Mutating a nanobody against a Cellvibrio VOC domain protein

The target, a VOC domain-containing protein from an unclassified Cellvibrio, has the sequence MRWQSLSVKDPIESAKRYQRLFSAHVMELKNTLGESSFYMNLGGACLKLAAAPCVNADSQQRIELRMKEKDIFSIVDSLIQARELFQIESTTGNLFYTDVDGNIFEIVCIK

The starting nanobody has the sequence DVQLVESGGGSVQAGGSLRLSCAASGRTFDIQVNAWFRQAPGKEREFVVAIIKVFGRASYADSVKGRFTISVDNAKDTVYLQMNSLKPEDTAVYYCAAYGYDPSTGKMTEYWGLGTQVTVSS

Computed backbone of the complex, before any changes:
């Protein structure tokens, strides 16, 4: 099991986006100073949302996830309804999605 | 250069049926999604149905499940929306959409029709 930091401009907004897009359960943990950290388990990865105010679409951070076809179908449905760009590799069903912060999600279709 | 043209709209009484057609013309490209959206007066455009070709499956908005069916005739490059058990709430302009790779721009692109009016009377 590996922790991976996902750099985002605004962790609160990204948490809302990923909850909607991935149907993810995002955990908020506060330290003793009241500062929030956000975590999610998704597609075989444990991800921490790390605030990085300088990120943008050109940052090209890569995240590989593994999901069943049913879950990929649900994500694509959400992307269509939100009118966001994506690409499906037709031979595998793998999904490629780049978010506003430049995080590249490669979602490998498993059985 | 890709054109989507809707047809089959019109007026029907509640409980009636209509079949919308969306004919694609122009250059061949890799279409990954065919969809229908609708817009009622004074409302935002809303999702009705999409079919995702690599999975061969459709996703329907809750408000139309069991009443509407999307289908594709690849030989005619035409997408259909069969609308049964129509309600006054289904009154809207219906838009056909396609999402696919456009080789002339090298980008994934949304294509939209101009819409067809559906009116359902009580």
């Amino acid at each position: 099991m590996r922790w991976q930091s996902l750099s985002v401009k605004d962790p609160i907004e990204s948490a809302k986006r990923y909850q909607r897009l991935f149907s993810a359960h995002v955990m908020e943990l506060k330290n003793t100073l009241g500062e929030s950290s956000f975590y999610m388990n998704l597609g075989g990865a444990c991800l921490k949302l790390a605030a990085a105010p300088c990120v943008n679409a050109d940052s090209q951070q890569r995240i590989e996830l593994r999901m069943k076809e049913k879950d990929i179908f649900s994500i694509v449905d959400s992307l269509i309804q939100a009118r966001e760009l994506f690409q499906i590799e037709s031979t595998t069903g793998n999904l490629f999605y780049t978010d506003v912060d430049g995080n590249i999600f490669e979602i490998v279709c498993i059985k | 250069d890709v054109q989507l043209v809707e047809s089959g709209g019109g007026s029907v009484q509640a409980g009636g049926s209509l079949r919308l057609s969306c004919a694609a013309s122009g250059r061949t490209f890799d279409i990954q999604v065919n969809a229908w959206f609708r817009q009622a007066p004074g409302k935002e455009r809303e999702f009705v149905v999409a079919i995702i070709k690599v999975f061969g499956r459709a996703s329907y908005a809750d408000s139309v499940k069991g009443r509407f069916t999307i289908s594709v005739d690849n030989a005619k490059d035409t997408v259909y929306l069969q609308m049964n058990s129509l309600k006054p709430e289904d009154t809207a302009v219906y838009y056909c959409a396609a999402y696919g790779y456009d080789p002339s721009t090298g980008k994934m692109t949304e294509y939209w029709g101009l819409g067809t009016q559906v009116t359902v009377s009580s």

The site on the target comprises a helix bearing Ile72, Phe73, Val76, Asp77, Ile80 and Gln81, a loop from Arg83 to Phe86, and a strand carrying Gln87 and Ile88. The nanobody's CDR2 lies along the helix, CDR3 meets the loop, and CDR1 reaches the strand. Numbering is sequential along each chain and follows no antibody scheme. All structures and binding effects are computed predictions, not measurements. Each variant is made from the template, the best design up to that point.

F55L/R57L alters two CDR2 residues that touch the target's Glu69 and Phe73; Phe55 also meets target Ile72, and the Arg57 contact with Glu69 is a salt bridge. Predicted recognition of the target is far poorer than in the template. No reliable complex emerges, perhaps because leucine supplies neither a broad ring nor a charge.

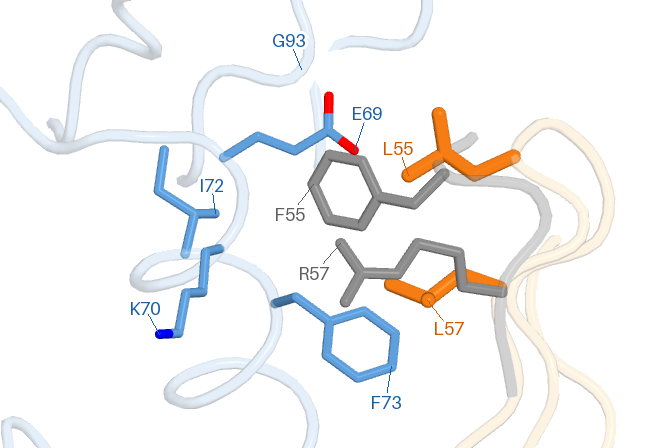
F55L/R57L laid onto the template's pose near target Glu69, Ile72 and Phe73, with old side chains gray, new ones orange and target residues blue. Each close-up shows one of several predicted models, with close polar atoms joined by dashes; the text follows the consensus of the predictions, so the two can differ.

K53L/Y99Q/T109S replaces Tyr99 of CDR3, which rests on the target's Leu85 and Phe86, and two residues without stable contacts. The combination is predicted to strengthen the interaction, and becomes the template. Gln99 keeps the packing and adds a hydrogen bond to the backbone of target Glu84, a plausible source of the gain. Leu53 stays off the target, Ser109 grazes its Leu85, and the binder's Phe55 trades target Glu69 for Ile88.

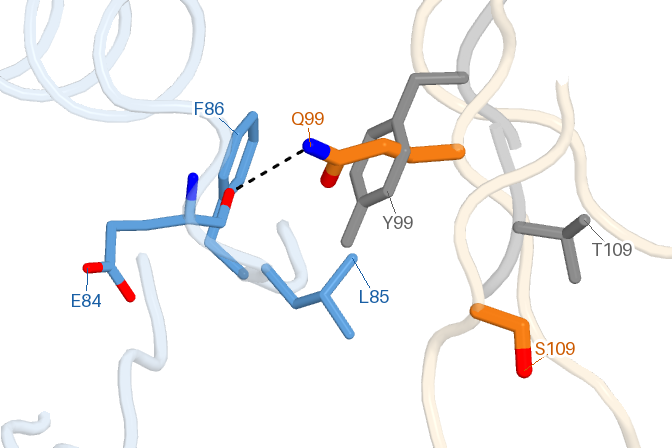
Y99Q and T109S beside target Glu84, Leu85 and Phe86.

V33A/I52N/E110V changes Val33 of CDR1, against the target's Ile80 and Phe86; Ile52 of CDR2, against its Val76 and Ile80; and Glu110 of CDR3, paired with its Arg83. The variant is modelled as a severely compromised binder. Its placement is uncertain, and reduced nonpolar packing or the missing salt bridge could be responsible.

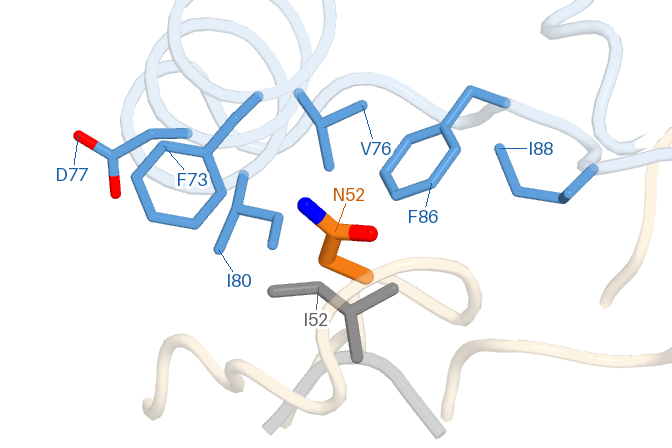
I52N near target Val76, Asp77 and Ile80.

F55I/Q99F replaces the ring lying on the target's Ile72, Phe73 and Ile88, and the glutamine bonded to its Glu84 backbone. Of the two designs, the better predicted binder is the template, by a wide margin. The variant finds no dependable pose. Isoleucine probably covers less of the patch, and a phenylalanine side chain cannot make glutamine's hydrogen bond.

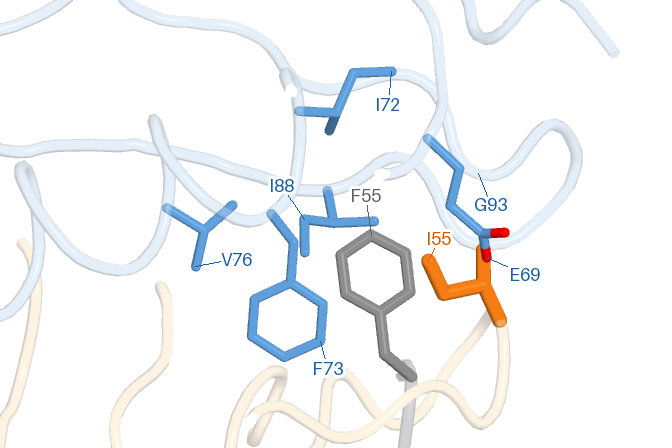
F55I near target Ile72, Phe73 and Ile88.

F55W/G56S changes the same ring on the target's Ile72, Phe73 and Ile88, along with a neighboring glycine that has no lasting contact. From what the model says, the pair likely enhances binding, and it is carried forward. Trp55 keeps those partners and also reaches target Val76, suggesting that the larger ring fills the hydrophobic patch better. Ser56 stays clear of the target but could influence loop shape. The binder's Gln32 gains a hydrogen bond to the backbone of target Phe86.

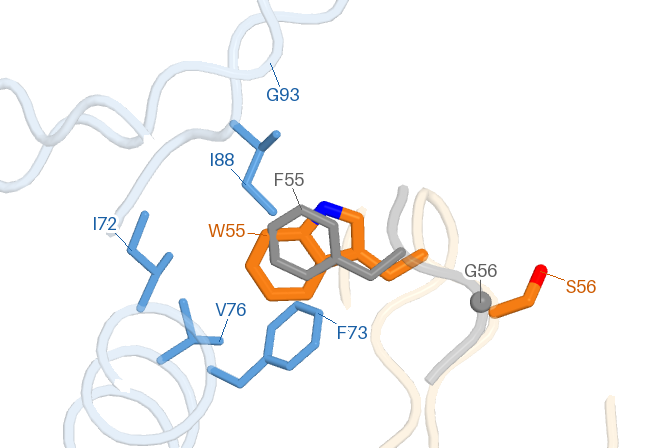
F55W and G56S beside target Ile72, Phe73, Val76 and Ile88.

A50L/W55V/Q99H alters Ala50 of CDR2, which sits against the target's Ile80, together with the tryptophan on the hydrophobic patch and the glutamine at the target's loop. Predicted binding strength seems far lower than for the template. No trustworthy complex forms. Leucine may crowd Ile80, valine offers much less surface, and histidine may miss the backbone bond.

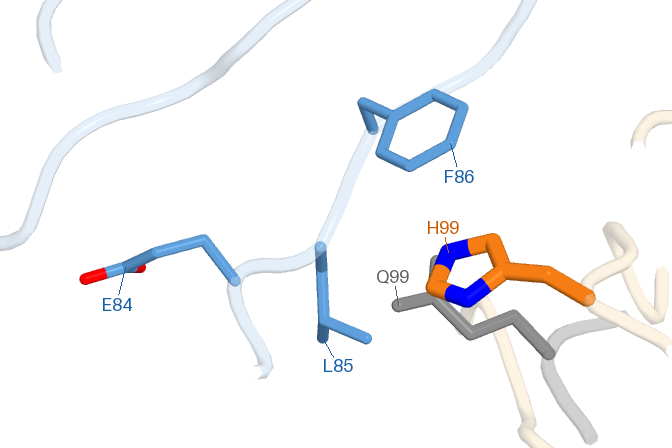
Q99H near target Glu84, Leu85 and Phe86.

I52E/S109Y replaces the isoleucine on the target's Val76 and Ile80 and the serine grazing its Leu85. Predicted recognition is about equal to that of the template, which is retained. Glu52 touches only Val76, and Tyr109 still just brushes Leu85. The binder's Trp55 shifts from target Ile72 and Val76 toward Gly93, while its Arg57 bonds to the backbone of target Phe73. These adjustments may offset a charge beside nonpolar residues.

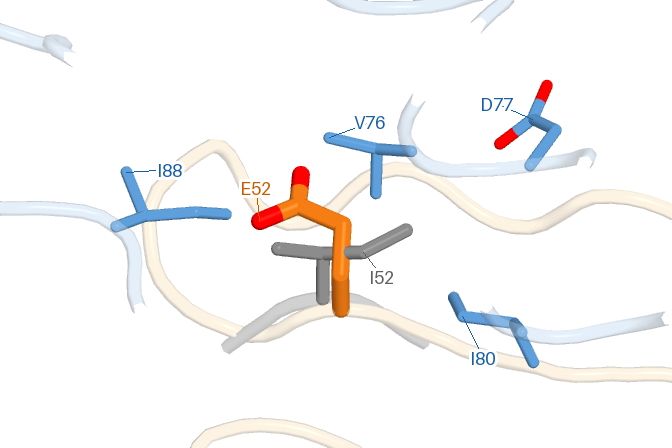
I52E near target Val76, Asp77 and Ile80.

A50L/I52L/S109P changes two residues touching the target's Ile80 and the serine near its Leu85. The combination is expected to weaken the interaction greatly. Without a credible pose the cause is open: Leu50 may again be too bulky, or proline may distort CDR3.

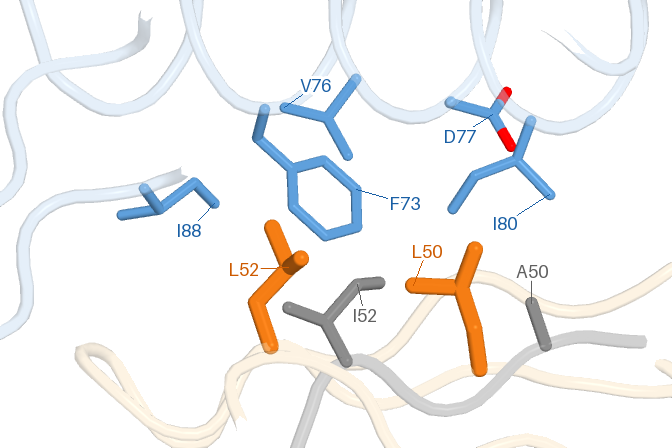
A50L and I52L near target Val76 and Ile80.

Q32S/W55E replaces Gln32 of CDR1, which hydrogen bonds to the backbone of target Phe86 and Ile88, and the tryptophan spanning the hydrophobic patch. The variant behaves in the model as a badly compromised binder, with no well-defined placement. Serine is probably too short to reach the backbone, and glutamate suits the nonpolar surface poorly.

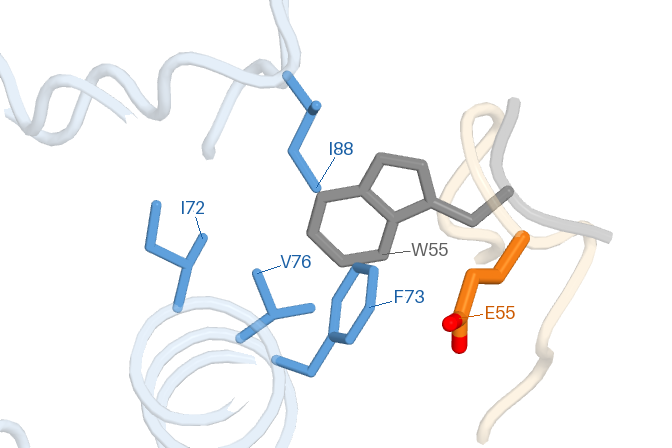
W55E near target Ile72, Phe73, Val76 and Ile88.

V54I/R57Q/E110D alters Val54 of CDR2, on the target's Ile88; Arg57, now on its Phe73 and paired with its Asp77; and Glu110, paired with its Arg83. Between template and variant, the template is by far the better predicted binder. Ile54 keeps Ile88 and adds target Ser90, but Gln57 loses hold of the target, and the shorter Asp110 meets target Leu85 instead of Arg83. The lost salt bridges are the likeliest explanation.

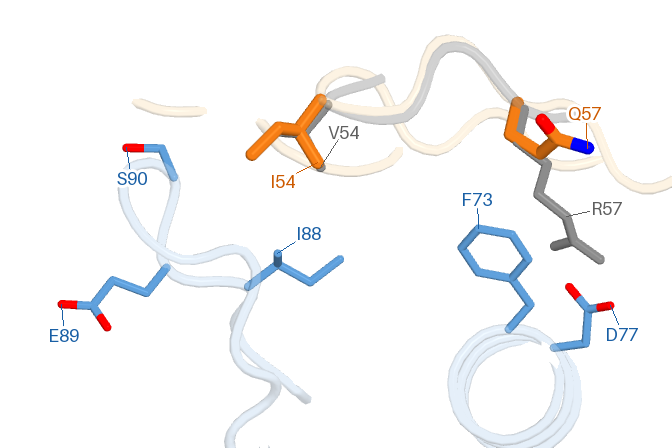
V54I and R57Q near target Phe73, Asp77, Ile88 and Ser90.

Q32Y/Q99F replaces both glutamines that bond to the target's backbone, Gln32 at Phe86 and Ile88, and Gln99 at Glu84. According to the model, this likely diminishes binding substantially. Tyr32 lies along target residues 86 to 88 but keeps only the bond to Phe86, and Phe99 makes no persistent contact. CDR2 also gives up some packing. Aromatic bulk appears not to replace the amides' hydrogen bonds.

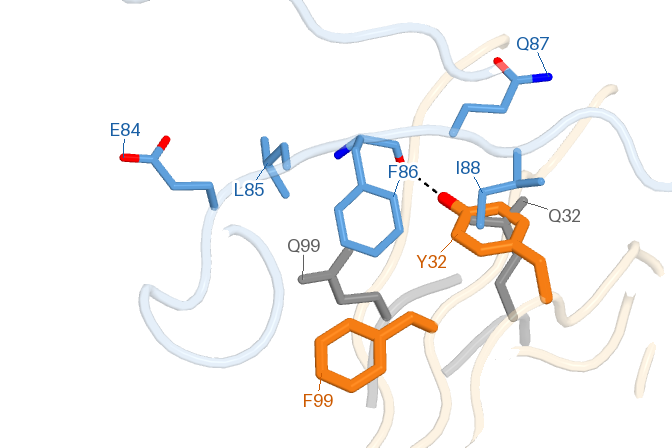
Q32Y and Q99F along target Glu84 to Ile88.

A50D/I52Y/R57N changes three CDR2 residues facing the target's helix: Ala50 at Ile80, Ile52 at Val76 and Ile80, and Arg57 at Phe73 and Asp77. Computed binding strength seems much lower than for the template. The variant has no convincing pose. It may bury a charge against Ile80 and crowd the helix, while asparagine cannot form a salt bridge.

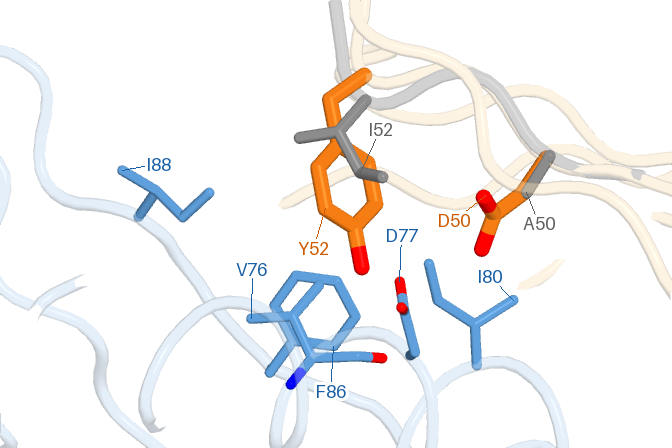
A50D and I52Y laid onto the template's pose near target Val76, Asp77 and Ile80.

W55I/S59R replaces the tryptophan on the hydrophobic patch and Ser59 of CDR2, which hydrogen bonds to the target's Asp77. Predicted recognition is much poorer than in the template, and the complex is left unresolved. Loss of the ring fits the earlier results at position 55, though arginine may also be too large for the serine's place.

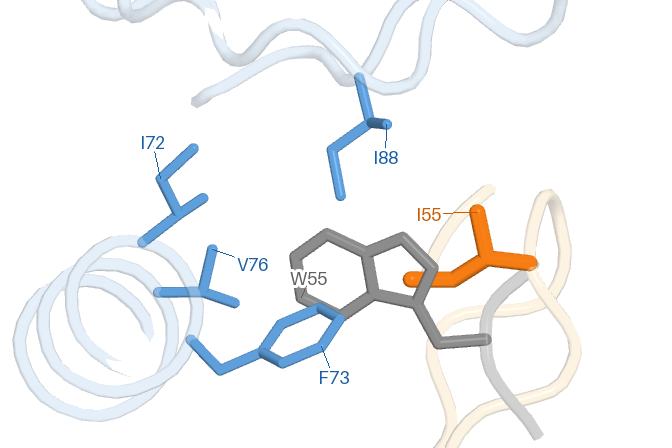
W55I near target Ile72, Phe73, Val76 and Ile88.

I52W/V54R/S109R alters the residues on the target's Val76 and Ile80, on its Ile88, and near its Leu85, respectively. These mutations are predicted to weaken the interaction sharply. Trp52 adds target Phe73, Arg54 leaves Ile88 to bond with the backbone of target Ser90, and Arg109 only skims Leu85. The binder's Trp55 loses target Ile72 and Val76, but it did so harmlessly in I52E/S109Y, so bulk at 52 or lost packing at 54 may matter more.

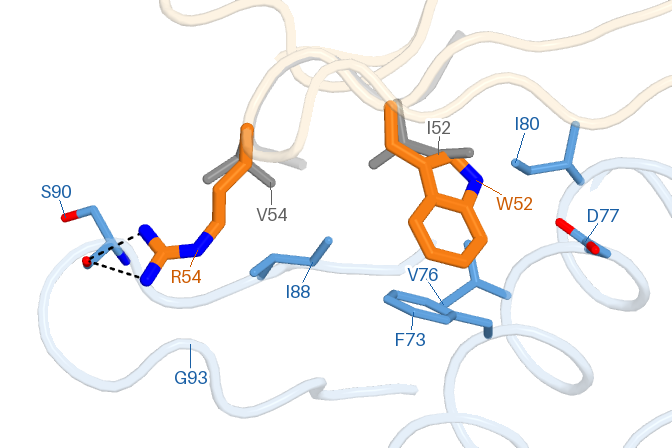
I52W and V54R near target Phe73, Val76, Ile80, Ile88 and Ser90.

I52V/V54I changes the isoleucine on the target's Val76 and Ile80 and the valine on its Ile88. The variant is modelled as an improved binder and becomes the template. Val52 only lightly touches those three target residues, and Ile54 stays on Ile88. The contacts do not explain the gain, though shifting a methyl group's worth of bulk may ease the fit. The result also suggests that V54I was not the main liability in V54I/R57Q/E110D.

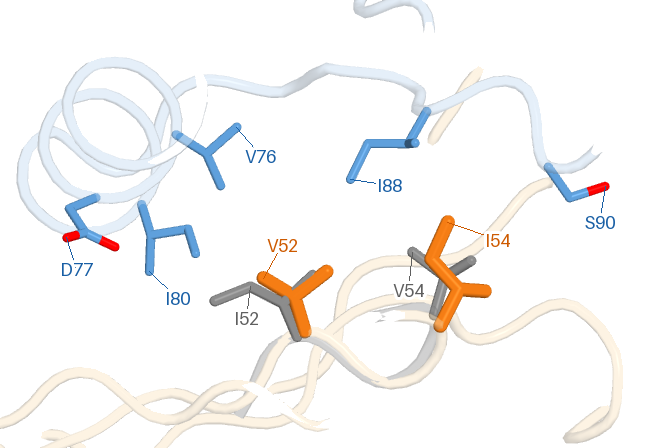
I52V and V54I beside target Val76, Ile80 and Ile88.

D30L/R57Y replaces a CDR1 aspartate with no regular contact and the arginine on the target's Phe73 and Asp77. Of the two designs, the better predicted binder is the template. Leu30 remains off the target, while Tyr57 packs against both residues and hydrogen bonds to Asp77. A neutral bond may be an incomplete substitute for the salt bridge, and the binder's Gln99 also loses target Phe86.

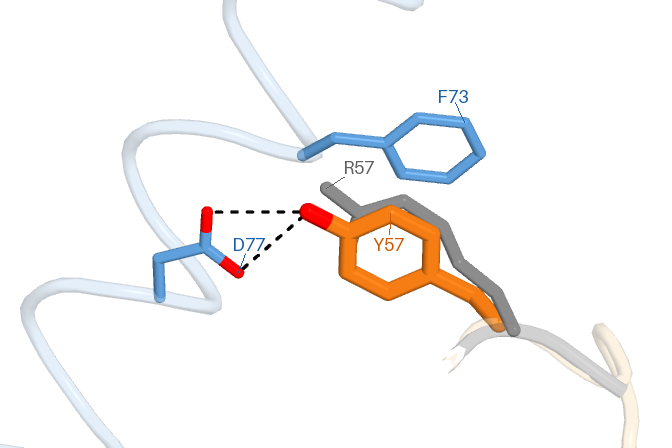
R57Y beside target Phe73 and Asp77.

The best design overall carries I52V/K53L/V54I/F55W/G56S/Y99Q/T109S. It has a confidently modelled interface and is predicted to bind far better than the starting nanobody. Its sequence is DVQLVESGGGSVQAGGSLRLSCAASGRTFDIQVNAWFRQAPGKEREFVVAIVLIWSRASYADSVKGRFTISVDNAKDTVYLQMNSLKPEDTAVYYCAAQGYDPSTGKMSEYWGLGTQVTVSS

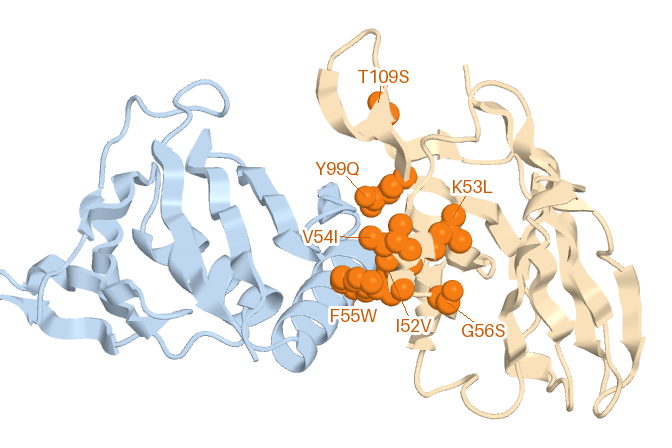
The final complex, with the target pale blue, the binder pale orange and side chains that differ from the start as orange spheres.

Because every variant combines mutations, the preferences at single positions are inferences. The predictions favor a large aromatic residue at binder position 55, preferably tryptophan, over the target's Ile72, Phe73, Val76 and Ile88, with isoleucine at 54 beside it. Around target Ile80 they favor compact binder side chains, Val33, Ala50 and Val52, together with the framework's Phe47, although position 52 can tolerate glutamate.

The favored polar contacts surround this core. Binder glutamines at 32 and 99 bond to the target's exposed backbone, Arg57 and Ser59 engage its Asp77, and Glu110 pairs with its Arg83. Binder position 109 lies at the margin and appears less demanding. The changes to avoid, on these predictions, are an aliphatic or acidic residue at 55, added bulk at 50 or 52, replacement of either glutamine, and loss of either salt bridge.